# Fitting a minibinder to an AMP-binding enzyme

How can a small protein cover a surface that mixes oily side chains, exposed backbone and opposite charges? Burying nonpolar groups is favorable, but polar groups taken out of water need new partners. This site on an AMP-binding enzyme from Actinomycetes poses that problem to a 92-residue minibinder.

Target: MVFAGYVAEHTAQGTRLETTAKIRDGWLDTGDLARVDADGFIYLAGRAKDLIIRGGHNIDPAGIEDALLAHPEVTAAAAVGRPDPHAGEVPVAYVTLTPGARVDPAELLTWATERAPERAAAPREVIVIDAIPLTAVGKPYKLGLRLDATRRAVLAELAAQGAHCDPERILCRPHDGGVRVTVPAPADEAVRRKVTAALDQYVLNWQYAPQPVT

Starting binder: SREFERGGNTITVMLAPFGPNRFLVLLSIRVKTRDPGVIFELNIGRELFISEEEVRRLVEAFKRYVEEHFDEVAEAALEVYDELARRLRLHR

Predicted starting complex, target first:
């Protein structure tokens, strides 16, 4: 988990960064893939990270993003895959709005659905946020959006099974080009069995946190 | 967000609010490698569950650290690139 080790100490006067040691100590486990082409260029790209596969269909996020960017109150848009127990994953979109905009997320969802290049490309949800994280080259940091989308999906499933927890108790980490999720194990064995059954319906790399002995 | 640039390298610190007391802090590093024509980009995001006031203070401290230690941060990214290239036999 690369980002967790860049901050070794946080104080009112500053933050010390232990970049070298933390990077070498397993921080290459970001889920980024690299390859070299015939000209010696190194690519940090995982095509699987950009594709959204919904019910066996490959969905290009650009179509969803373009549809949302056509809305006069939308200033930025980024679409990513969210885990789904039926379709494997479904597209969701994050948007930013012009200052003072009052457009409803449901209106944006209708807007994008009407303009989707195909039915399967319609987003399941539109999430309004204040800022989309951008990389140094000005592209959306989609791994961060996938972490958030995965957390939202898992929290909703836990709530549905009577196992509510605070969002910070769900650990979402990049792992092998995807997301690994660690969830708190419910103390009640019957609830834990329901949670296990529900989460196992997802195409999701997940595990329980170690349980204390009670 | 804040962008720092030195010697053809770029480091960006970005804050994305995901909800009440839910934030992503992104460090995005773009460096020229020792391999001619090869640019390496390293993106490091950390989810934080703290108040807006706390995250704003953290981000300002992090921006100051990056500004004061630009070359150290860039070198750390190059070390990641070198390790990745060594494992994949990507340069000589």
């Amino acid at each position: 988990m690369v980002f967790a080790g860049y901050v070794a100490e946080h104080t009112a006067q500053g933050t010390r960064l232990e970049t070298t040691a933390k990077i070498r100590d397993g921080w290459l486990d970001t889920g980024d893939l690299a390859r070299v082409d015939a000209d010696g260029f190194i690519y940090l790209a995982g095509r699987a990270k950009d594709l959204i596969i919904r019910g066996g269909h490959n969905i290009d996020p650009a179509g969803i993003e373009d549809a949302l960017l056509a809305h006069p109150e939308v200033t930025a848009a980024a679409a990513v895959g969210r885990p789904d127990p039926h379709a494997g994953e479904v597209p969701v979109a994050y948007v930013t709005l012009t200052p003072g905009a009052r457009v409803d997320p449901a209106e944006l969802l209708t807007w994008a659905t009407e303009r989707a290049p195909e039915r399967a490309a319609a987003p399941r949800e539109v999430i309004v946020i204040d800022a989309i994280p951008l990389t140094a080259v000005g592209k959306p940091y989609k791994l961060g959006l996938r972490l958030d989308a995965t957390r939202r999906a898992v929290l909703a499933e836990l709530a549905a099974q009577g196992a509510h927890c605070d969002p910070e108790r769900i650990l979402c980490r990049p792992h092998d080009g995807g997301v690994r999720v660690t969830v708190p194990a419910p103390a009640d064995e019957a609830v834990r069995r329901k949670v296990t059954a529900a989460l196992d319906q997802y195409v999701l790399n997940w595990q329980y946190a170690p349980q204390p002995v009670t | 967000s804040r962008e720092f640039e030195r010697g053809g390298n770029t480091i960006t610190v970005m804050l994305a609010p995901f909800g009440p007391n839910r934030f992503l802090v992104l460090l995005s590093i773009r460096v020229k490698t020792r391999d001619p024509g090869v640019i390496f980009e390293l993106n490091i995001g950390r989810e934080l569950f703290i108040s807006e006031e706390e995250v704003r203070r953290l981000v300002e401290a992090f921006k100051r650290y990056v500004e004061e230690h630009f070359d150290e941060v860039a070198e750390a990214a190059l070390e990641v690139y070198d390790e990745l290239a060594r494992r994949l036999r990507l340069h000589r």

All structures and outcomes here come from a computer model, not from measurement. Each candidate is made from the parent, the best design so far, and compared with it.

## The sheet beside the target's charged helix

The first candidate combines F18N and E79Y. Binder F18, on strand 2, rests against target I129, L145 and D148, and its backbone hydrogen-bonds to R152. Binder E79, on the helix, has no steady partner. The pair ranks far worse, and the model cannot place the binder reliably. A small, polar asparagine is probably a poor substitute for the ring, although E79Y may share the blame.

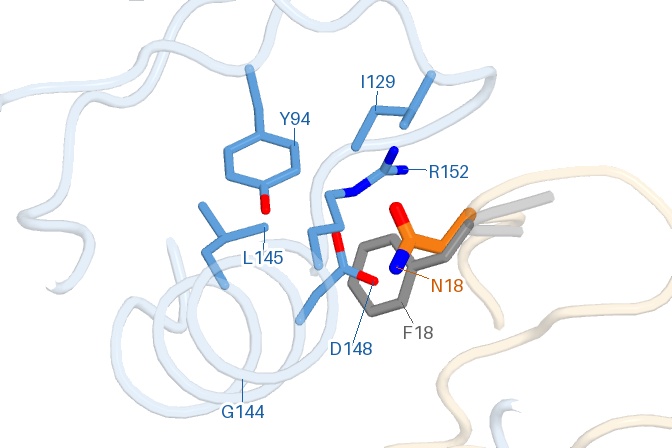
F18N is laid onto the parent's pose near target I129, L145 and D148, with the old side chain gray, the new one orange and target residues blue. The close-ups each come from a single predicted structure, whose polar contacts are dashed; the text goes by what most predictions agree on, which may be fewer bonds.

E47P alters a strand 4 glutamate that forms a salt bridge with target R151 while lying near the like-charged D148. The predicted loss is large, with no dependable binding arrangement. Proline removes the charge and lacks the backbone NH that strands use for pairing, and either effect could matter.

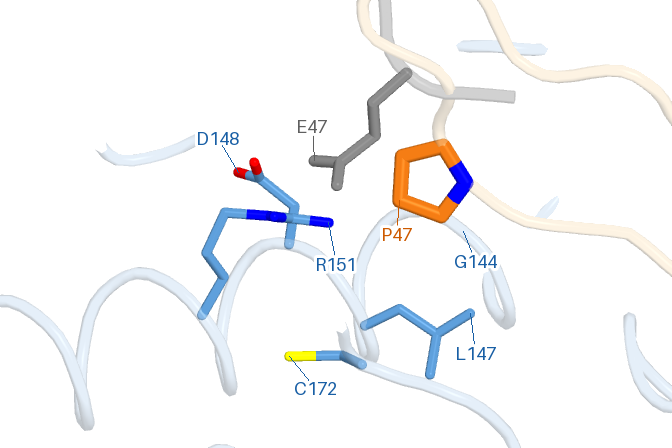
E47P is shown with target L147, D148 and R151.

## The binder's helix and the loop after strand 4

A61E changes a helix alanine that has no consistent contact with the target. It ranks better and is carried forward. The glutamate only grazes target H10, but the binder shifts, so that its F62 meets target Y6 and its Y81 leaves target I42. These contacts do not clearly explain the gain.

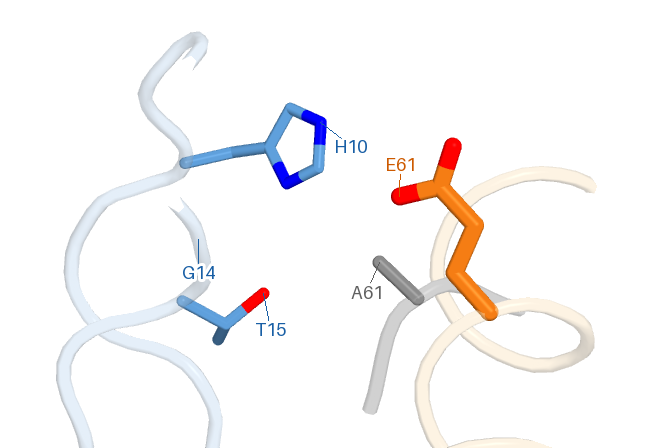
A61E appears beside target H10, G14 and T15.

Next come F49E and L88R together. Binder F49, in a loop, lies against target R151, P167 and E168, while binder L88, on the helix, brushes target A34 and L44. By the model, this candidate is far less likely to bind, and its placement is uncertain. Trading a ring for a negative charge near target E168 could cost packing and add repulsion, but the arginine's effect cannot be separated out.

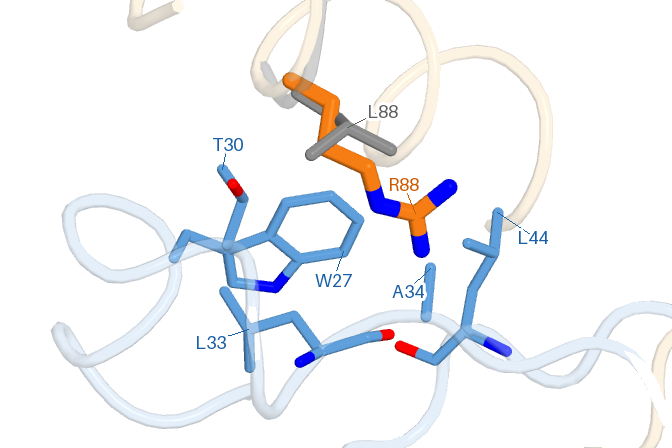
L88R is overlaid on the parent's pose near target L33, A34 and L44.

V80Y enlarges a helix residue that lightly touches target F3 and A21. The change is expected to hurt. Tyrosine reaches target L44, but the binder moves and its F18 loses the backbone hydrogen bond to target R152. Fitting a bulky ring in one place seems to carry a cost elsewhere.

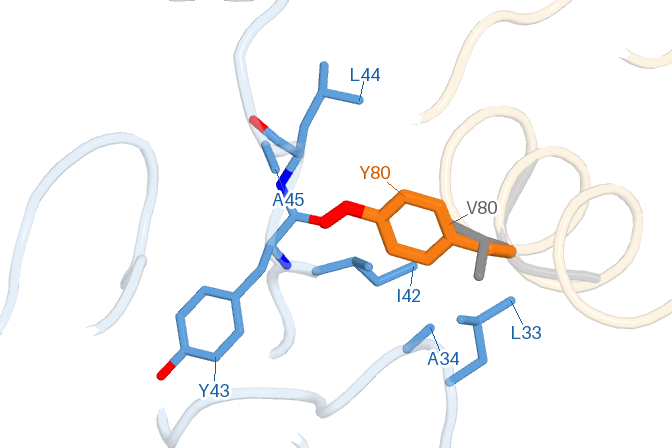
V80Y is shown near target L33, I42 and L44, with the parent laid onto the new pose.

## The sheet against the target's loop

T12V replaces a strand 2 threonine that just reaches target A136. The result is a predicted gain, and this candidate becomes the parent. Valine settles against A136 in a shifted pose, while binder M14 parts from target L134. Valine keeps threonine's branched shape but swaps its hydroxyl for a methyl, which probably suits the nonpolar alanine better.

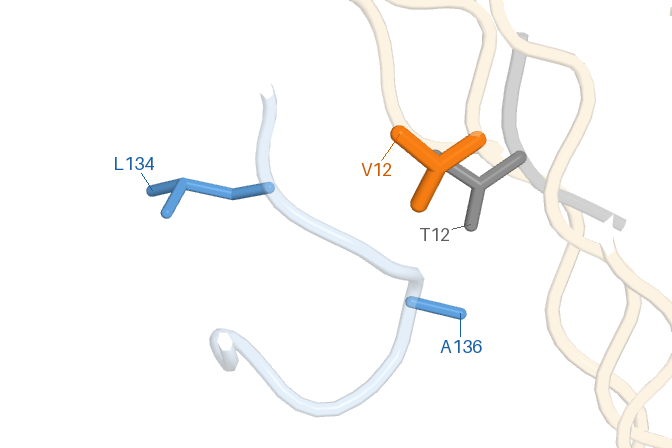
T12V is drawn with target L134 and A136.

L24F and L26E change neighbors on one face of strand 3. Both leucines contact target Y141, and L24 also meets target P133. Together the changes are predicted to be severely damaging, leaving no trustworthy pose. Phenylalanine may crowd the patch, glutamate may bury an unpaired charge, or both.

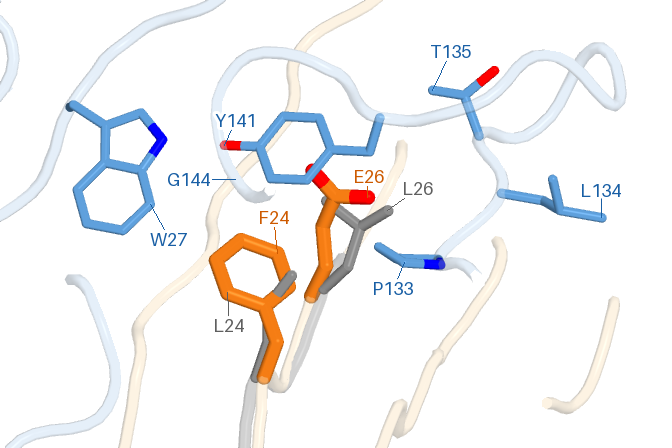
L24F and L26E are placed on the parent's pose beside target P133 and Y141.

## The helix near the target's N-terminus

F62L removes a helix ring that leans on target F3. It is predicted to be tolerated, ranking about level, and the parent stays. Leucine finds no steady partner. As the pose shifts, binder V25 and R46 also leave target F3, while binder E41 and G45 gain hydrogen bonds to target V137 and Y141, respectively. The new bonds may offset the lost packing.

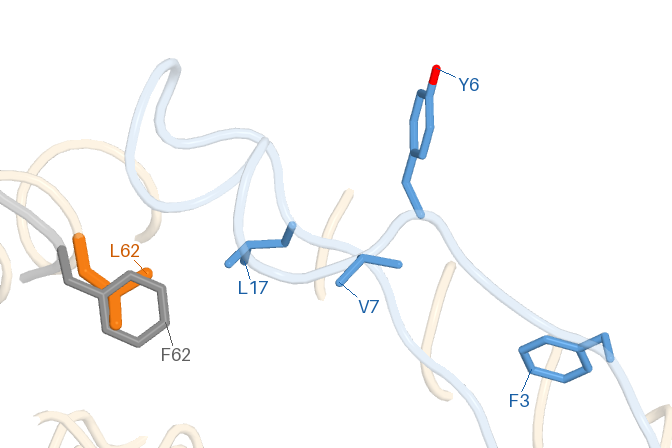
F62L is shown among target F3, Y6 and V7.

Another candidate pairs L58F, at a helix position with no lasting contact, with F62H, at that same ring against target F3. It ranks worse. Binder F58 remains unengaged, and H62 nestles against target W27 with a hydrogen bond. The repositioned binder regains target L134 through M14, but loses packing against target F3 and between its R22 and target R151. Because F62L gives up the ring without penalty, its loss alone is an unlikely explanation, and the cause remains unclear.

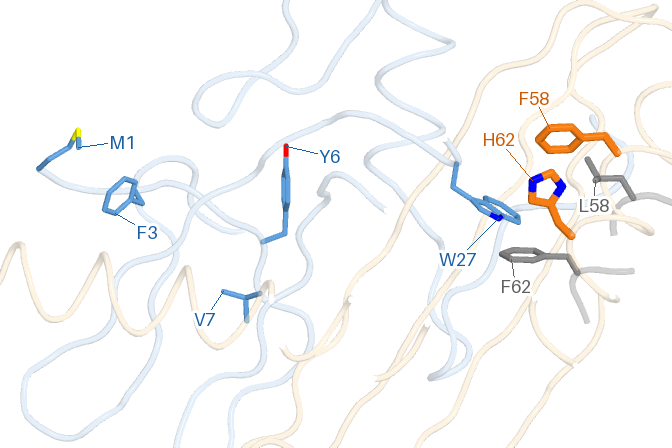
F62H and L58F appear with target F3, Y6 and W27.

## The sheet around the target's loop residues

E3R reverses a charge on strand 1, where the glutamate has no regular partner. It comes with P17K, which replaces a strand 2 proline resting on target D130. The combination is predicted to be advantageous, and both changes are kept. Binder R3 hydrogen-bonds to the backbone of target A136, while K17 only skims target I129. In the adjusted pose, binder F18 gains target Y94 and binder L88 gains target I42, though packing against target F3 falls away. The new hydrogen bond may help, as may relieving a strand of proline, but neither change is tested alone.

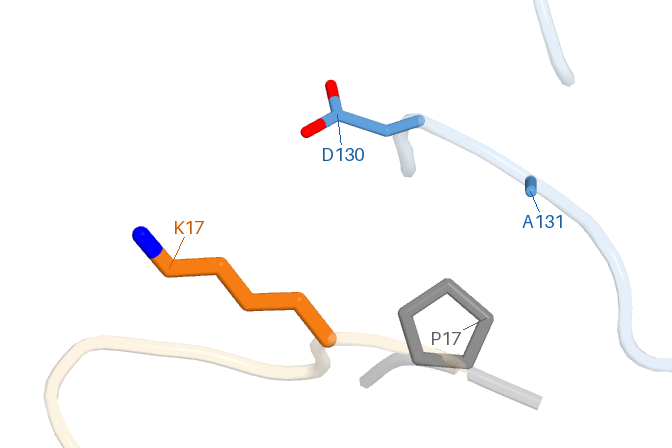
P17K is shown next to target D130 and A131.

R30A shortens a strand 3 arginine that lies against target V137. This candidate ranks better and takes over as parent. The pose shifts, and alanine makes only glancing contact with target A136 and V137. Added packing therefore does not explain the gain. Perhaps a long, charged side chain costs more to confine beside this loop than it returns.

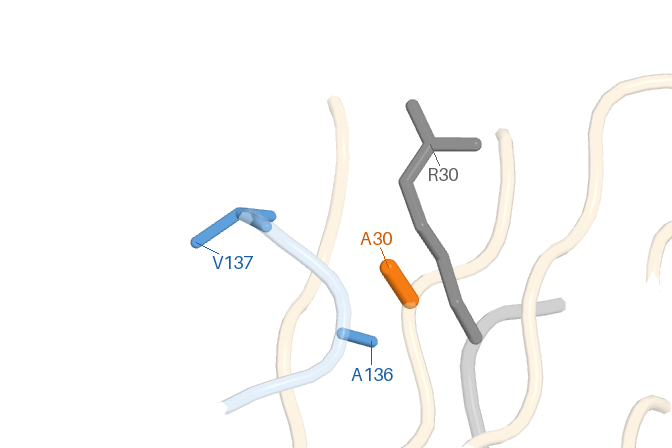
R30A is drawn beside target A136 and V137.

## Across the strands and helix

N43T and I44T alter strand 4, where binder N43 contacts target T135 and Y141, and binder I44 contacts target Y6 and L28. A predicted loss follows. T43 retains only Y141, and T44 scarcely reaches Y6 and Y141, although the shift brings binder L26 onto target P133. Threonine may be too short at either position, or too polar at 44.

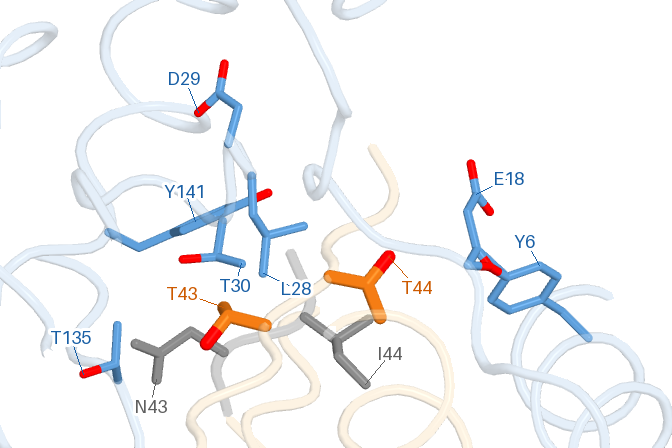
N43T and I44T are shown with target Y6, L28, T135 and Y141.

F18L is combined with S28E. In this parent, binder F18 touches target Y94, I129, L145 and D148 and keeps its backbone bond to R152. Binder S28, on strand 3, fits against target T135 and A136 and hydrogen-bonds to the latter's backbone. The candidate ranks far worse and has no reliable pose. Leucine may underfill the ring's space, or glutamate may be too large and charged for the serine's place.

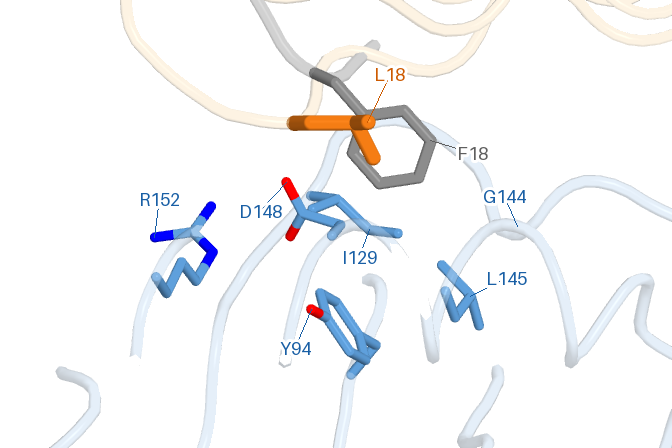
F18L is superimposed on the parent's pose near target Y94, I129 and L145.

E83S trims a helix glutamate in faint contact with target I42. The ranking hardly moves, and the change is not kept. Serine has no steady partner, and binder N43 slips off target T135 as the pose adjusts. Position 83 seems to contribute little.

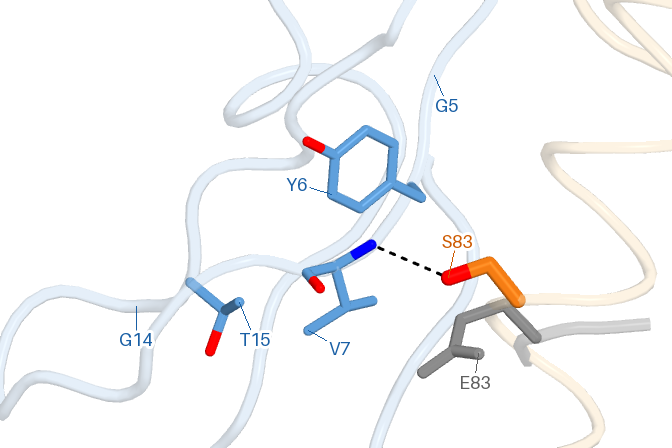
E83S appears with target Y6, V7 and T15.

E47W puts a large aromatic in place of the strand 4 glutamate that pairs with target R151. By the model, binding becomes less likely. Tryptophan lies against target D148 and R151, but the salt bridge is gone, and the shifted binder loses the backbone bond from its F18 to target R152. Since proline also ranks below glutamate here, the charge pairing probably matters.

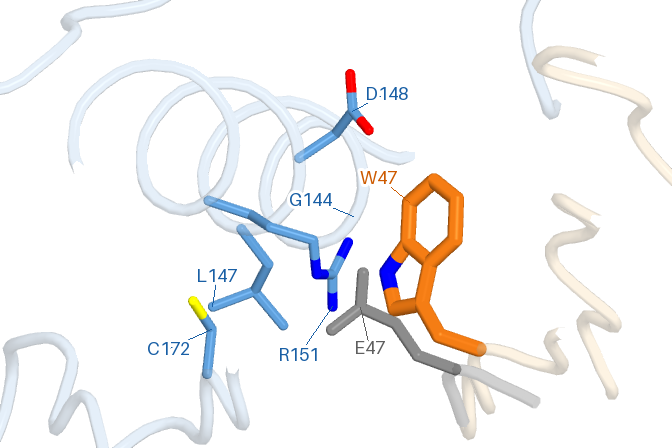
E47W is shown against target L147, D148 and R151.

## The whole interface

The best design overall carries E3R, T12V, P17K, R30A and A61E. It ranks far better than the start, and its interface is predicted with confidence.

Final binder: SRRFERGGNTIVVMLAKFGPNRFLVLLSIAVKTRDPGVIFELNIGRELFISEEEVRRLVEEFKRYVEEHFDEVAEAALEVYDELARRLRLHR

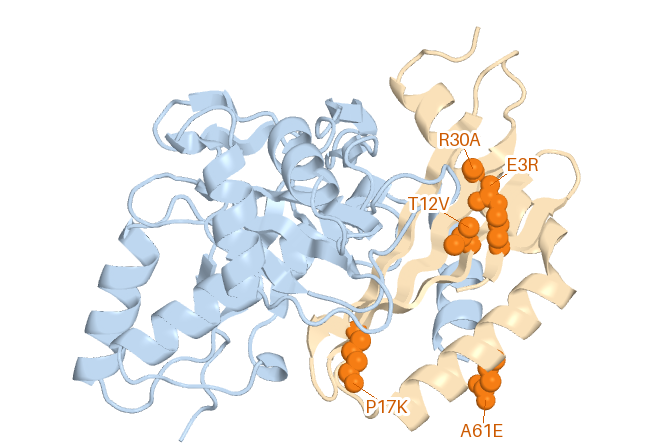
The final complex shows the target in pale blue and the binder in pale orange, with side chains that differ from the start as orange spheres.

The predictions favor a largely nonpolar sheet face over the target's loop: binder V12 against target A136, binder M14, A16 and L24 against target P133, and binder L24 and L26 against target Y141. They also favor keeping the binder's aromatic F18, near target Y94, I129 and L145, and F49, near target R151 and P167, along with binder N43 and I44. The evidence for positions 18, 24, 26, 43, 44 and 49 comes from paired changes, and that for 14 and 16 from modelled contacts alone.

The favored polar groups have specific partners. Binder E47 pairs with target R151 and binder R22 with target D148, while binder R3 and S28 hydrogen-bond to the backbone of target A136, and binder E41 to target T135. Of these, only position 47 is tested alone. Alanine is preferred to arginine at 30 and glutamate to alanine at 61, and positions 62 and 83 allow some latitude.

The predictions argue against proline or tryptophan at 47, tyrosine at 80 and, less certainly, new charges in closely packed positions. An added contact is worth judging by what the rest of the interface gives up to make it.